Student: The target is a putative transcriptional regulator from Halolamina: MDRDRLEENLLDTLGDGRARQILAEIVRRPASVSELTERLNLSRATIYRRVEKLHKHGLVEERTLVADGGNHYSEYRSDFGGTIVSLEDDGYEVRVVQDSDVLEQR

The starting minibinder is: HLNIPENLVLLFIDVISLVATVYMEGKPPVKVELGGGDVNMEEVIERAIEKAAKEWGISAEELKKLMKENKDKIAEIAKDPEKAKELLKALQ

In silico complex, binder last:
Amino acid sequence: MDRDRLEENLLDTLGDGRARQILAEIVRRPASVSELTERLNLSRATIYRRVEKLHKHGLVEERTLVADGGNHYSEYRSDFGGTIVSLEDDGYEVRVVQDSDVLEQR
Amino acid sequence: HLNIPENLVLLFIDVISLVATVYMEGKPPVKVELGGGDVNMEEVIERAIEKAAKEWGISAEELKKLMKENKDKIAEIAKDPEKAKELLKALQ
């Protein structure tokens, strides 16, 4: 029953305070892991773990960039607008909403 | 002006502003803060429903029934960017 635990981890991810903080910063401004550690004063390991969860659920997108020194790094962006909760007889269904105004400005 | 289905009842979670909003047309929106720490989102949802029911003078079970009846409308909003945009404005 992988769907019940793994897909419901979207609610668990949204319940993770550090994951929400990281998502909010990425929505505000695209960021690398290094930029997130500086902006949020969180460890690299903390950032990596949460970004992986956010990316798994489609809440952030990843692209590979090349720095001035030729090193590759990942930049994350997101157009997350929020979630709508549907009530079911046996639980909740959560639907992600994208903010079209954010998309147009980017 | 709003392109939102009539009689819409839903719960919206804004994890960026850290607010859950229960919306029903004709009623003031009811908001619950998530806070910055770890939370059980199912408990947040239940708390928001109970708060809205109290503020609107209906039972929590009646509110849940109305929300269940709106699931098809909610699916339509989630799939349509223009309806989603109008919902976000209405939740202000």

Tutor: All the structures and binding effects we discuss are computed predictions, not measurements.

Student: Does L11K/E46P/K68H make the predicted association less stable than the starting design's?

Tutor: Yes, less stable. Binder L11 packed and paired backbones with target V85; lysine does neither. P46 loses the hydrogen bond to target Y92, and H68 the salt bridge to target D89. Any of these losses could matter. The start remains our reference.

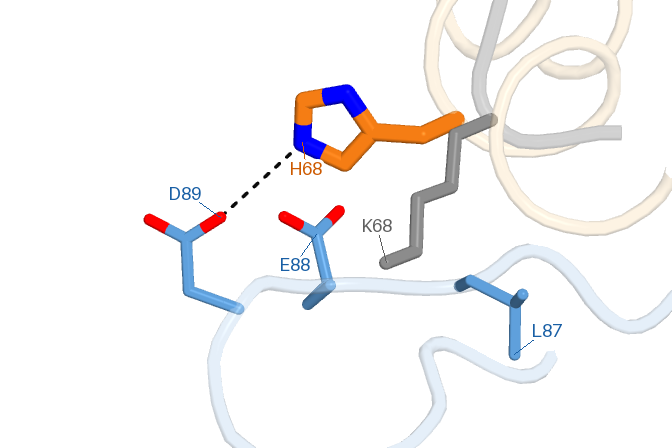
K68H beside target L87, E88 and D89, with the old side chain gray, the new one orange and target residues blue. In every panel, a dashed line is a polar contact in that particular model; the text goes by what most predictions agree on, which may be fewer bonds.

Student: What happens to predicted binding with V15I/I16Q?

Tutor: It improves, and this becomes the reference. In a binder loop, the larger I15 keeps target R20 and F80, trading L14 for L23 and A24. Binder I16 used to cover those two, whereas Q16 hardly touches the target. Isoleucine may fill this largely nonpolar patch better from position 15, though the mutations aren't tested separately.

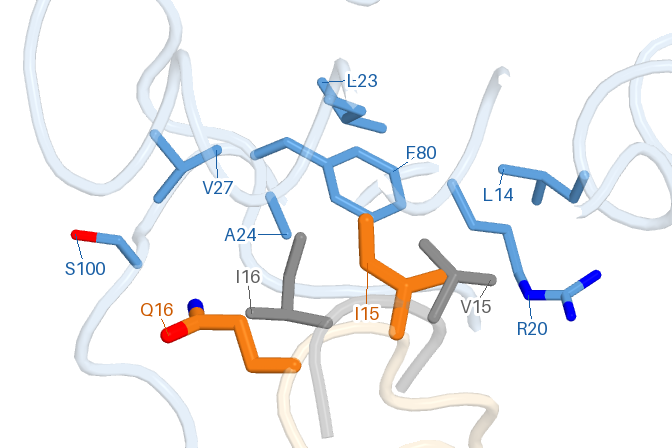
V15I/I16Q near target R20, L23, A24 and F80.

Student: Would you expect a stronger or weaker binder from F12Y/D38S?

Tutor: Weaker. On the binder's first strand, Y12 adds a hydrogen bond to target G82's backbone and reaches V97, but loses V102 and L103. S38 keeps the bond to target G17 and removes a negative charge near D16. That sounds helpful, so the contacts leave the decline unclear.

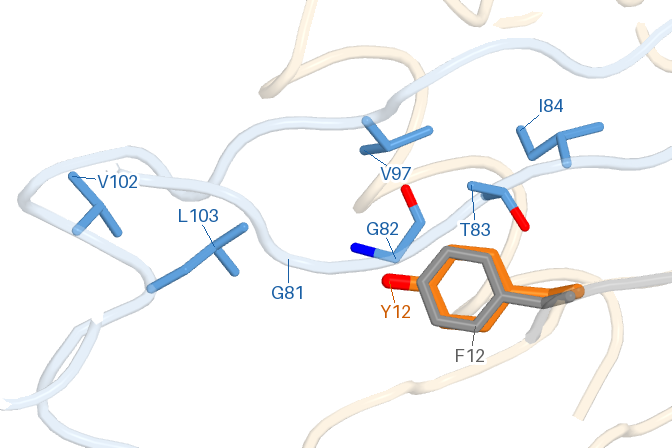
F12Y with target G82, T83, I84, V97, V102 and L103.

Student: Is the modelled complex less stable with L11I/A75L/L88I?

Tutor: Yes, it is. The new residues keep their predecessors' target partners: V85, R95 and L103, respectively. Binder I45 loses target L11, but other packing appears, so there is no obvious cause.

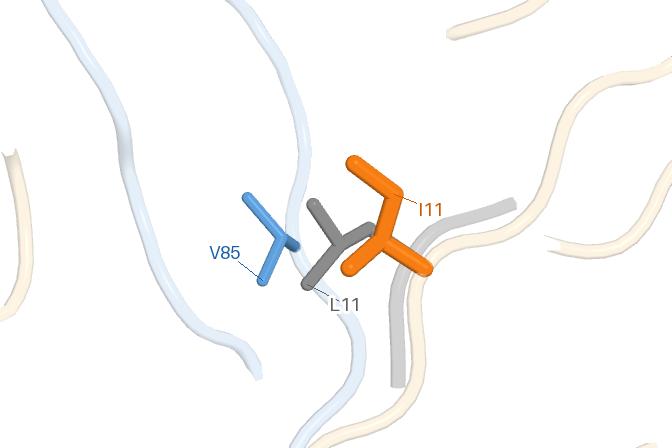
L11I beside target V85.

Student: How does computed binding respond to F12L/I15V/E42D?

Tutor: It gets weaker. Binder F12 spanned target G82 through I84, plus V102 and L103; leucine reaches only G82. V15 loses target A24, while D42 still meets Y92. Smaller side chains probably leave the surface less well covered.

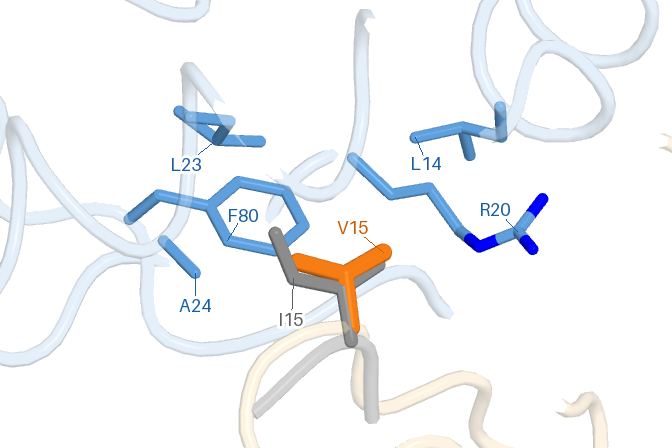
I15V near target R20, L23, A24 and F80.

Student: Would L18F/K68P/A75E give a stronger or weaker binder in the predictions?

Tutor: Much weaker. Binder F18 gains packing on target R20 and A24, and P68 still touches L87. E75 forms a salt bridge with target R95 but sits near negative E93. That repulsion, or proline constraining the loop, may outweigh the gains.

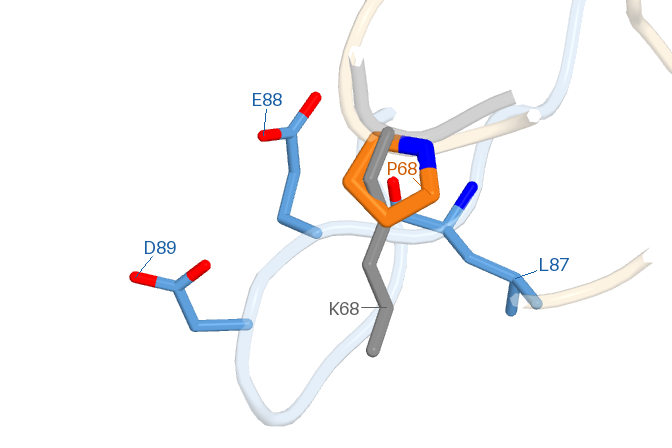
K68P near target L87, E88 and D89.

Student: Does L10I/L11I/D38H destabilize the predicted association?

Tutor: Yes, greatly. The isoleucines keep their contacts with target I84 and V85, while the loop's hydrogen bond at position 38 moves from target G17 to G15. Binder F12 loses target I84, V102 and L103, suggesting that the strand sits differently.

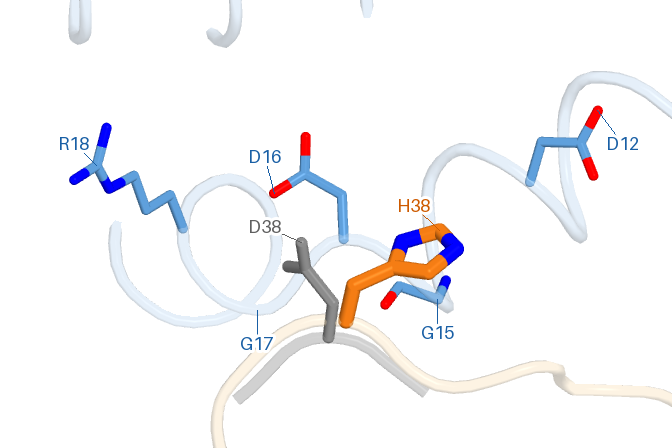
D38H near target G15, D16 and G17.

Student: What do the predictions say if we go with L11F/I13L?

Tutor: Binding gets much weaker. Backbone pairing with target V85 and T83 survives, but binder residue 13 no longer packs against V85, nor binder L10 against I84. Staying hydrophobic seems insufficient here; shape may matter too.

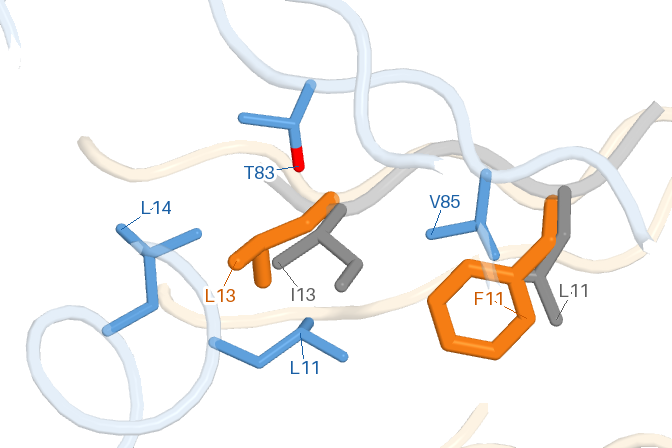
L11F/I13L with target T83 and V85.

Student: Stronger or weaker predicted binding with L11M/K68L/K85E?

Tutor: Far weaker. Binder M11 preserves the contacts with target V85, and L68 adds E88 to L87. Binder K85 touched target V102, but glutamate finds no lasting partner. Removing two positive charges and adding a negative one plausibly suits this acidic part of the target poorly.

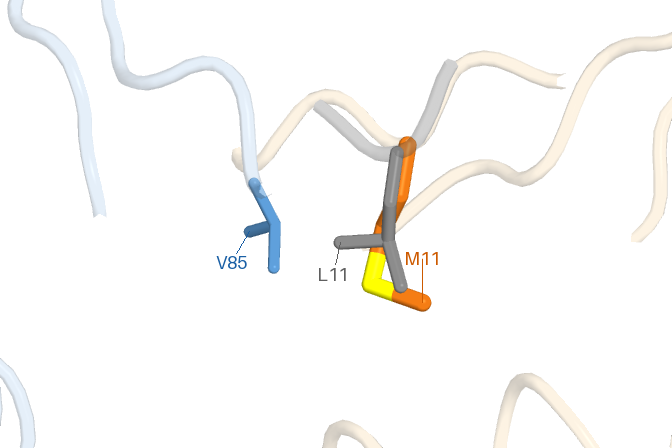
L11M beside target V85.

Student: Is the association computed to be less stable with L10Q/I13S/E42S?

Tutor: Yes, much less. The original residues packed against target I84, V85 and Y92, respectively, and their polar replacements only graze the surface. Binder residue 13 also loses its backbone pairing with target T83, so the strand probably loses both nonpolar cover and alignment.

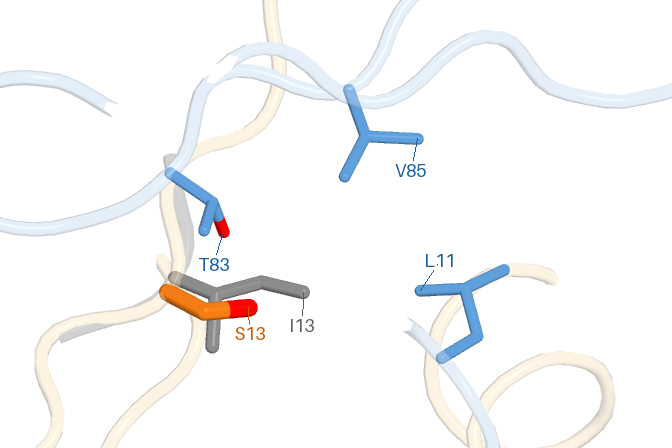
I13S near target T83 and V85.

Student: What happens to modelled binding with I15F/M41D/A75Q?

Tutor: It falls sharply. Binder F15 loses target A24 but adds L14, G82 and T83, and Q75 keeps R95. D41 loses target G15 and puts a charge against L11 and L14, where methionine offered a nonpolar surface. Burying that charge may be costly, though the ring could also fit badly.

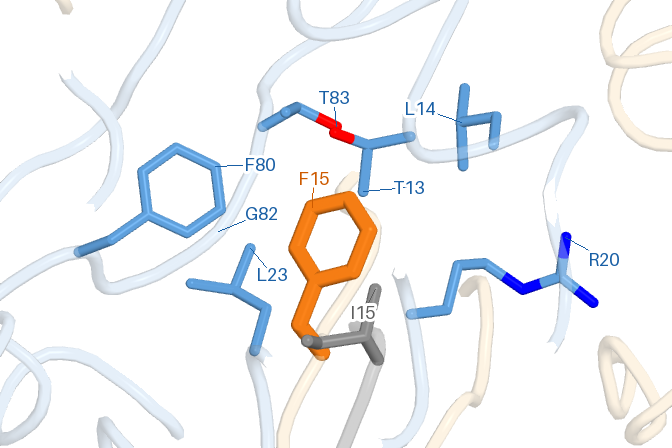
I15F among target L14, R20, L23, F80, G82 and T83.

Student: Would you predict a stronger or weaker binder with L34W/K71Y?

Tutor: Much weaker. Binder W34, like the leucine, only brushes target R20. K71 lay against target E88; tyrosine also reaches S86 and hydrogen-bonds to E93 and R95. Those richer contacts don't explain the drop, although losing a positive charge beside glutamates might contribute.

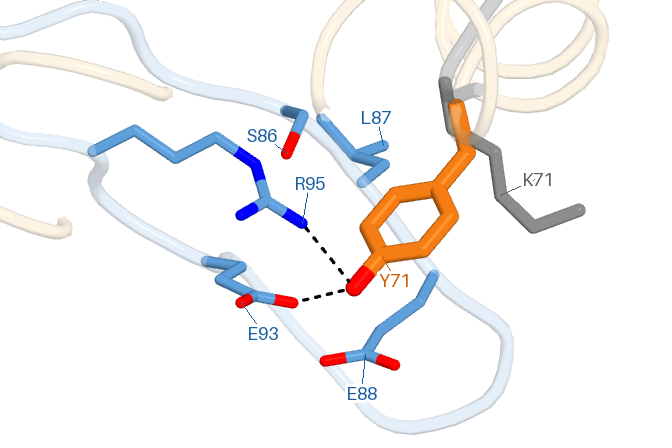
K71Y with target S86, E88, E93 and R95.

Student: Does L18D/K64R/L88K make the modelled association less stable?

Tutor: No, it becomes more stable, and this is the new reference. Binder L18 scarcely met target R20, whereas aspartate forms a salt bridge with it. R64 keeps target L87, and K88 trades L103 for packing and a backbone hydrogen bond at G81. Binder Q16 now bonds to target A24's backbone too. These polar pairings plausibly help, but no single mutation can take the credit.

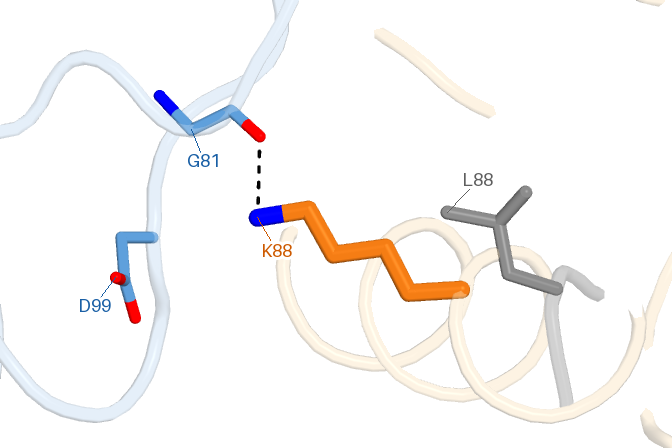
L88K near target G81 and D99, with the old binder laid onto the new pose.

Student: How does predicted binding change with G37Q/M41Y/R64M?

Tutor: It gets much weaker. Binder Q37 keeps the backbone bond to target R20, and M64 stays on L87. Y41 retains target L11 and L14, adding G15 and a bond to L14's backbone. However, binder E46 loses its bond to target Y92, and K68 its salt bridge to D89. The bulky ring may displace its helix.

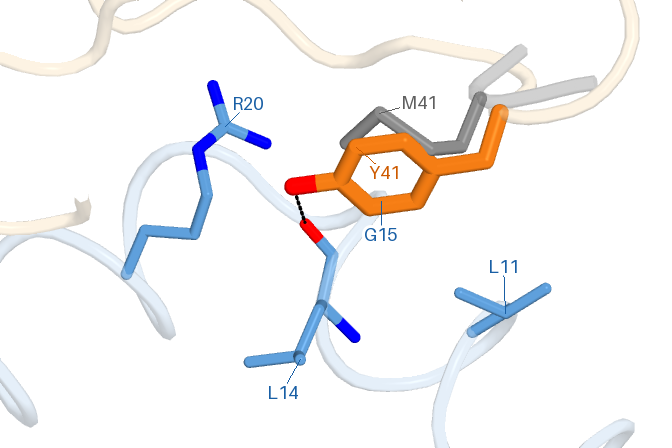
M41Y beside target L11, L14 and G15.

Student: Is L10W/V39I expected to bind more strongly or more weakly?

Tutor: Far more weakly. Binder I39 keeps its pairing with target G15 and adds R20. But W10 makes little of leucine's contact with target I84, and binder I77 loses I84 too. Tryptophan may be too large for that cluster.

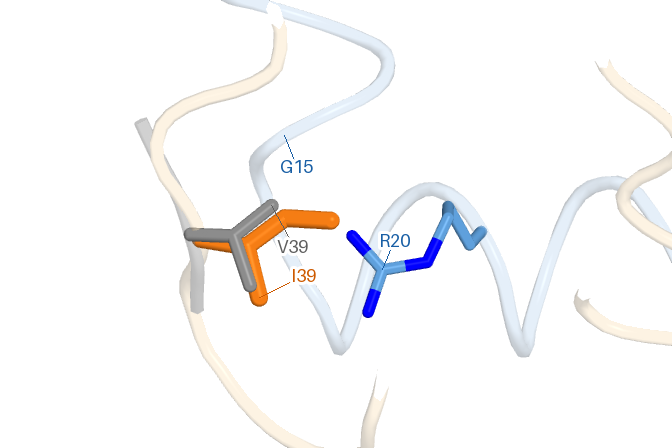
V39I beside target G15 and R20.

Student: Does F12I/K68R/K88P lower the predicted stability of the complex?

Tutor: Yes, substantially. Binder F12 covered target G82, T83, I84 and V97; isoleucine keeps only I84. R68 stays on target L87 but loses the D89 salt bridge, and P88 swaps the G81 contacts for L103. Proline may also disturb its helix.

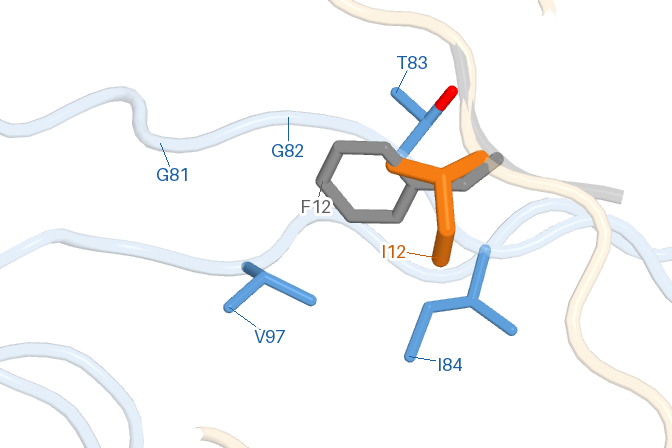
F12I near target G82, T83, I84 and V97.

Student: What happens to computed binding with I13R/E42Y/P81L?

Tutor: It weakens greatly, and the pose shifts. Binder R13 loses the backbone pairing with target T83, and the strand slips: binder L11 now pairs with T83, and V9 with V85. Y42 adds target L11 to Y92, but L81 gives up proline's packing on target Q98, S100 and L103. Arginine may not fit the original strand alignment.

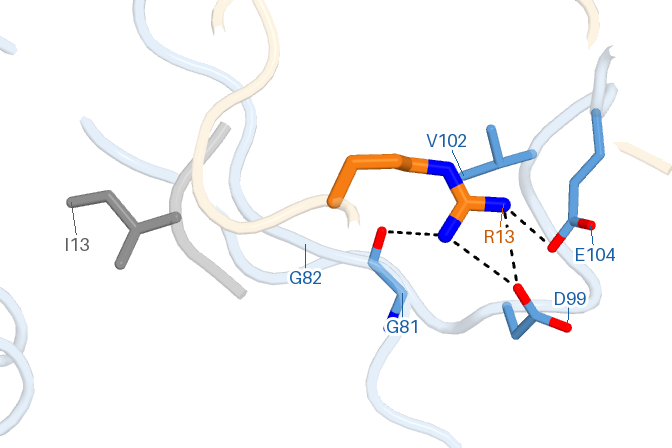
I13R near target G81, G82 and E104, with the old binder laid onto the new pose.

Student: Which design comes out best overall?

Tutor: The one carrying V15I/I16Q and L18D/K64R/L88K. It is predicted to bind far better than the start, with a confidently modelled interface: HLNIPENLVLLFIDIQSDVATVYMEGKPPVKVELGGGDVNMEEVIERAIEKAAKEWGISAEELRKLMKENKDKIAEIAKDPEKAKELKKALQ

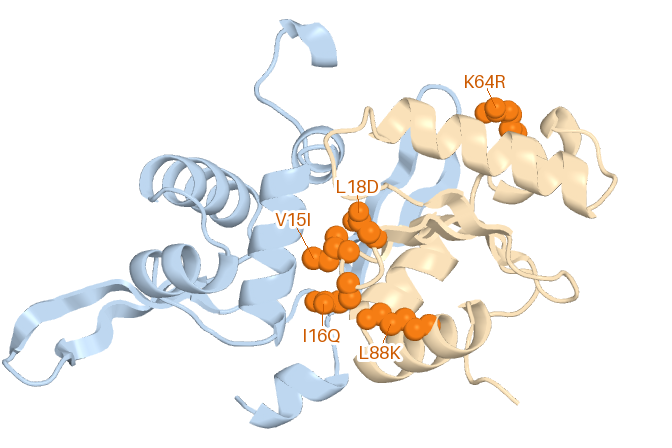
The final complex, with the target pale blue, the binder pale orange and side chains that differ from the start as orange spheres.

Student: So what does this target want from a binder?

Tutor: The predictions favor a strand whose L11 and I13 pair backbones with target V85 and T83, with L10 against I84 and F12 spread over G82 to I84. Beside it, they favor isoleucine at binder 15 on target L23, A24 and F80, and nonpolar M41, I45 and I49 over target L11, L14, V85, L87 and Y92.

Around that core, the preferred design uses complementary polar groups: binder D18 for target R20, K68 for D89, K85 for D101, and Q16, E46 and K88 for hydrogen bonds to A24, Y92 and G81.

The predictions argue against polar replacements in the strand, smaller side chains at binder 12, bulky rings added just to gain contacts, and removing lysines near the target's acidic residues. Since the mutations always come in groups, each preference remains an inference.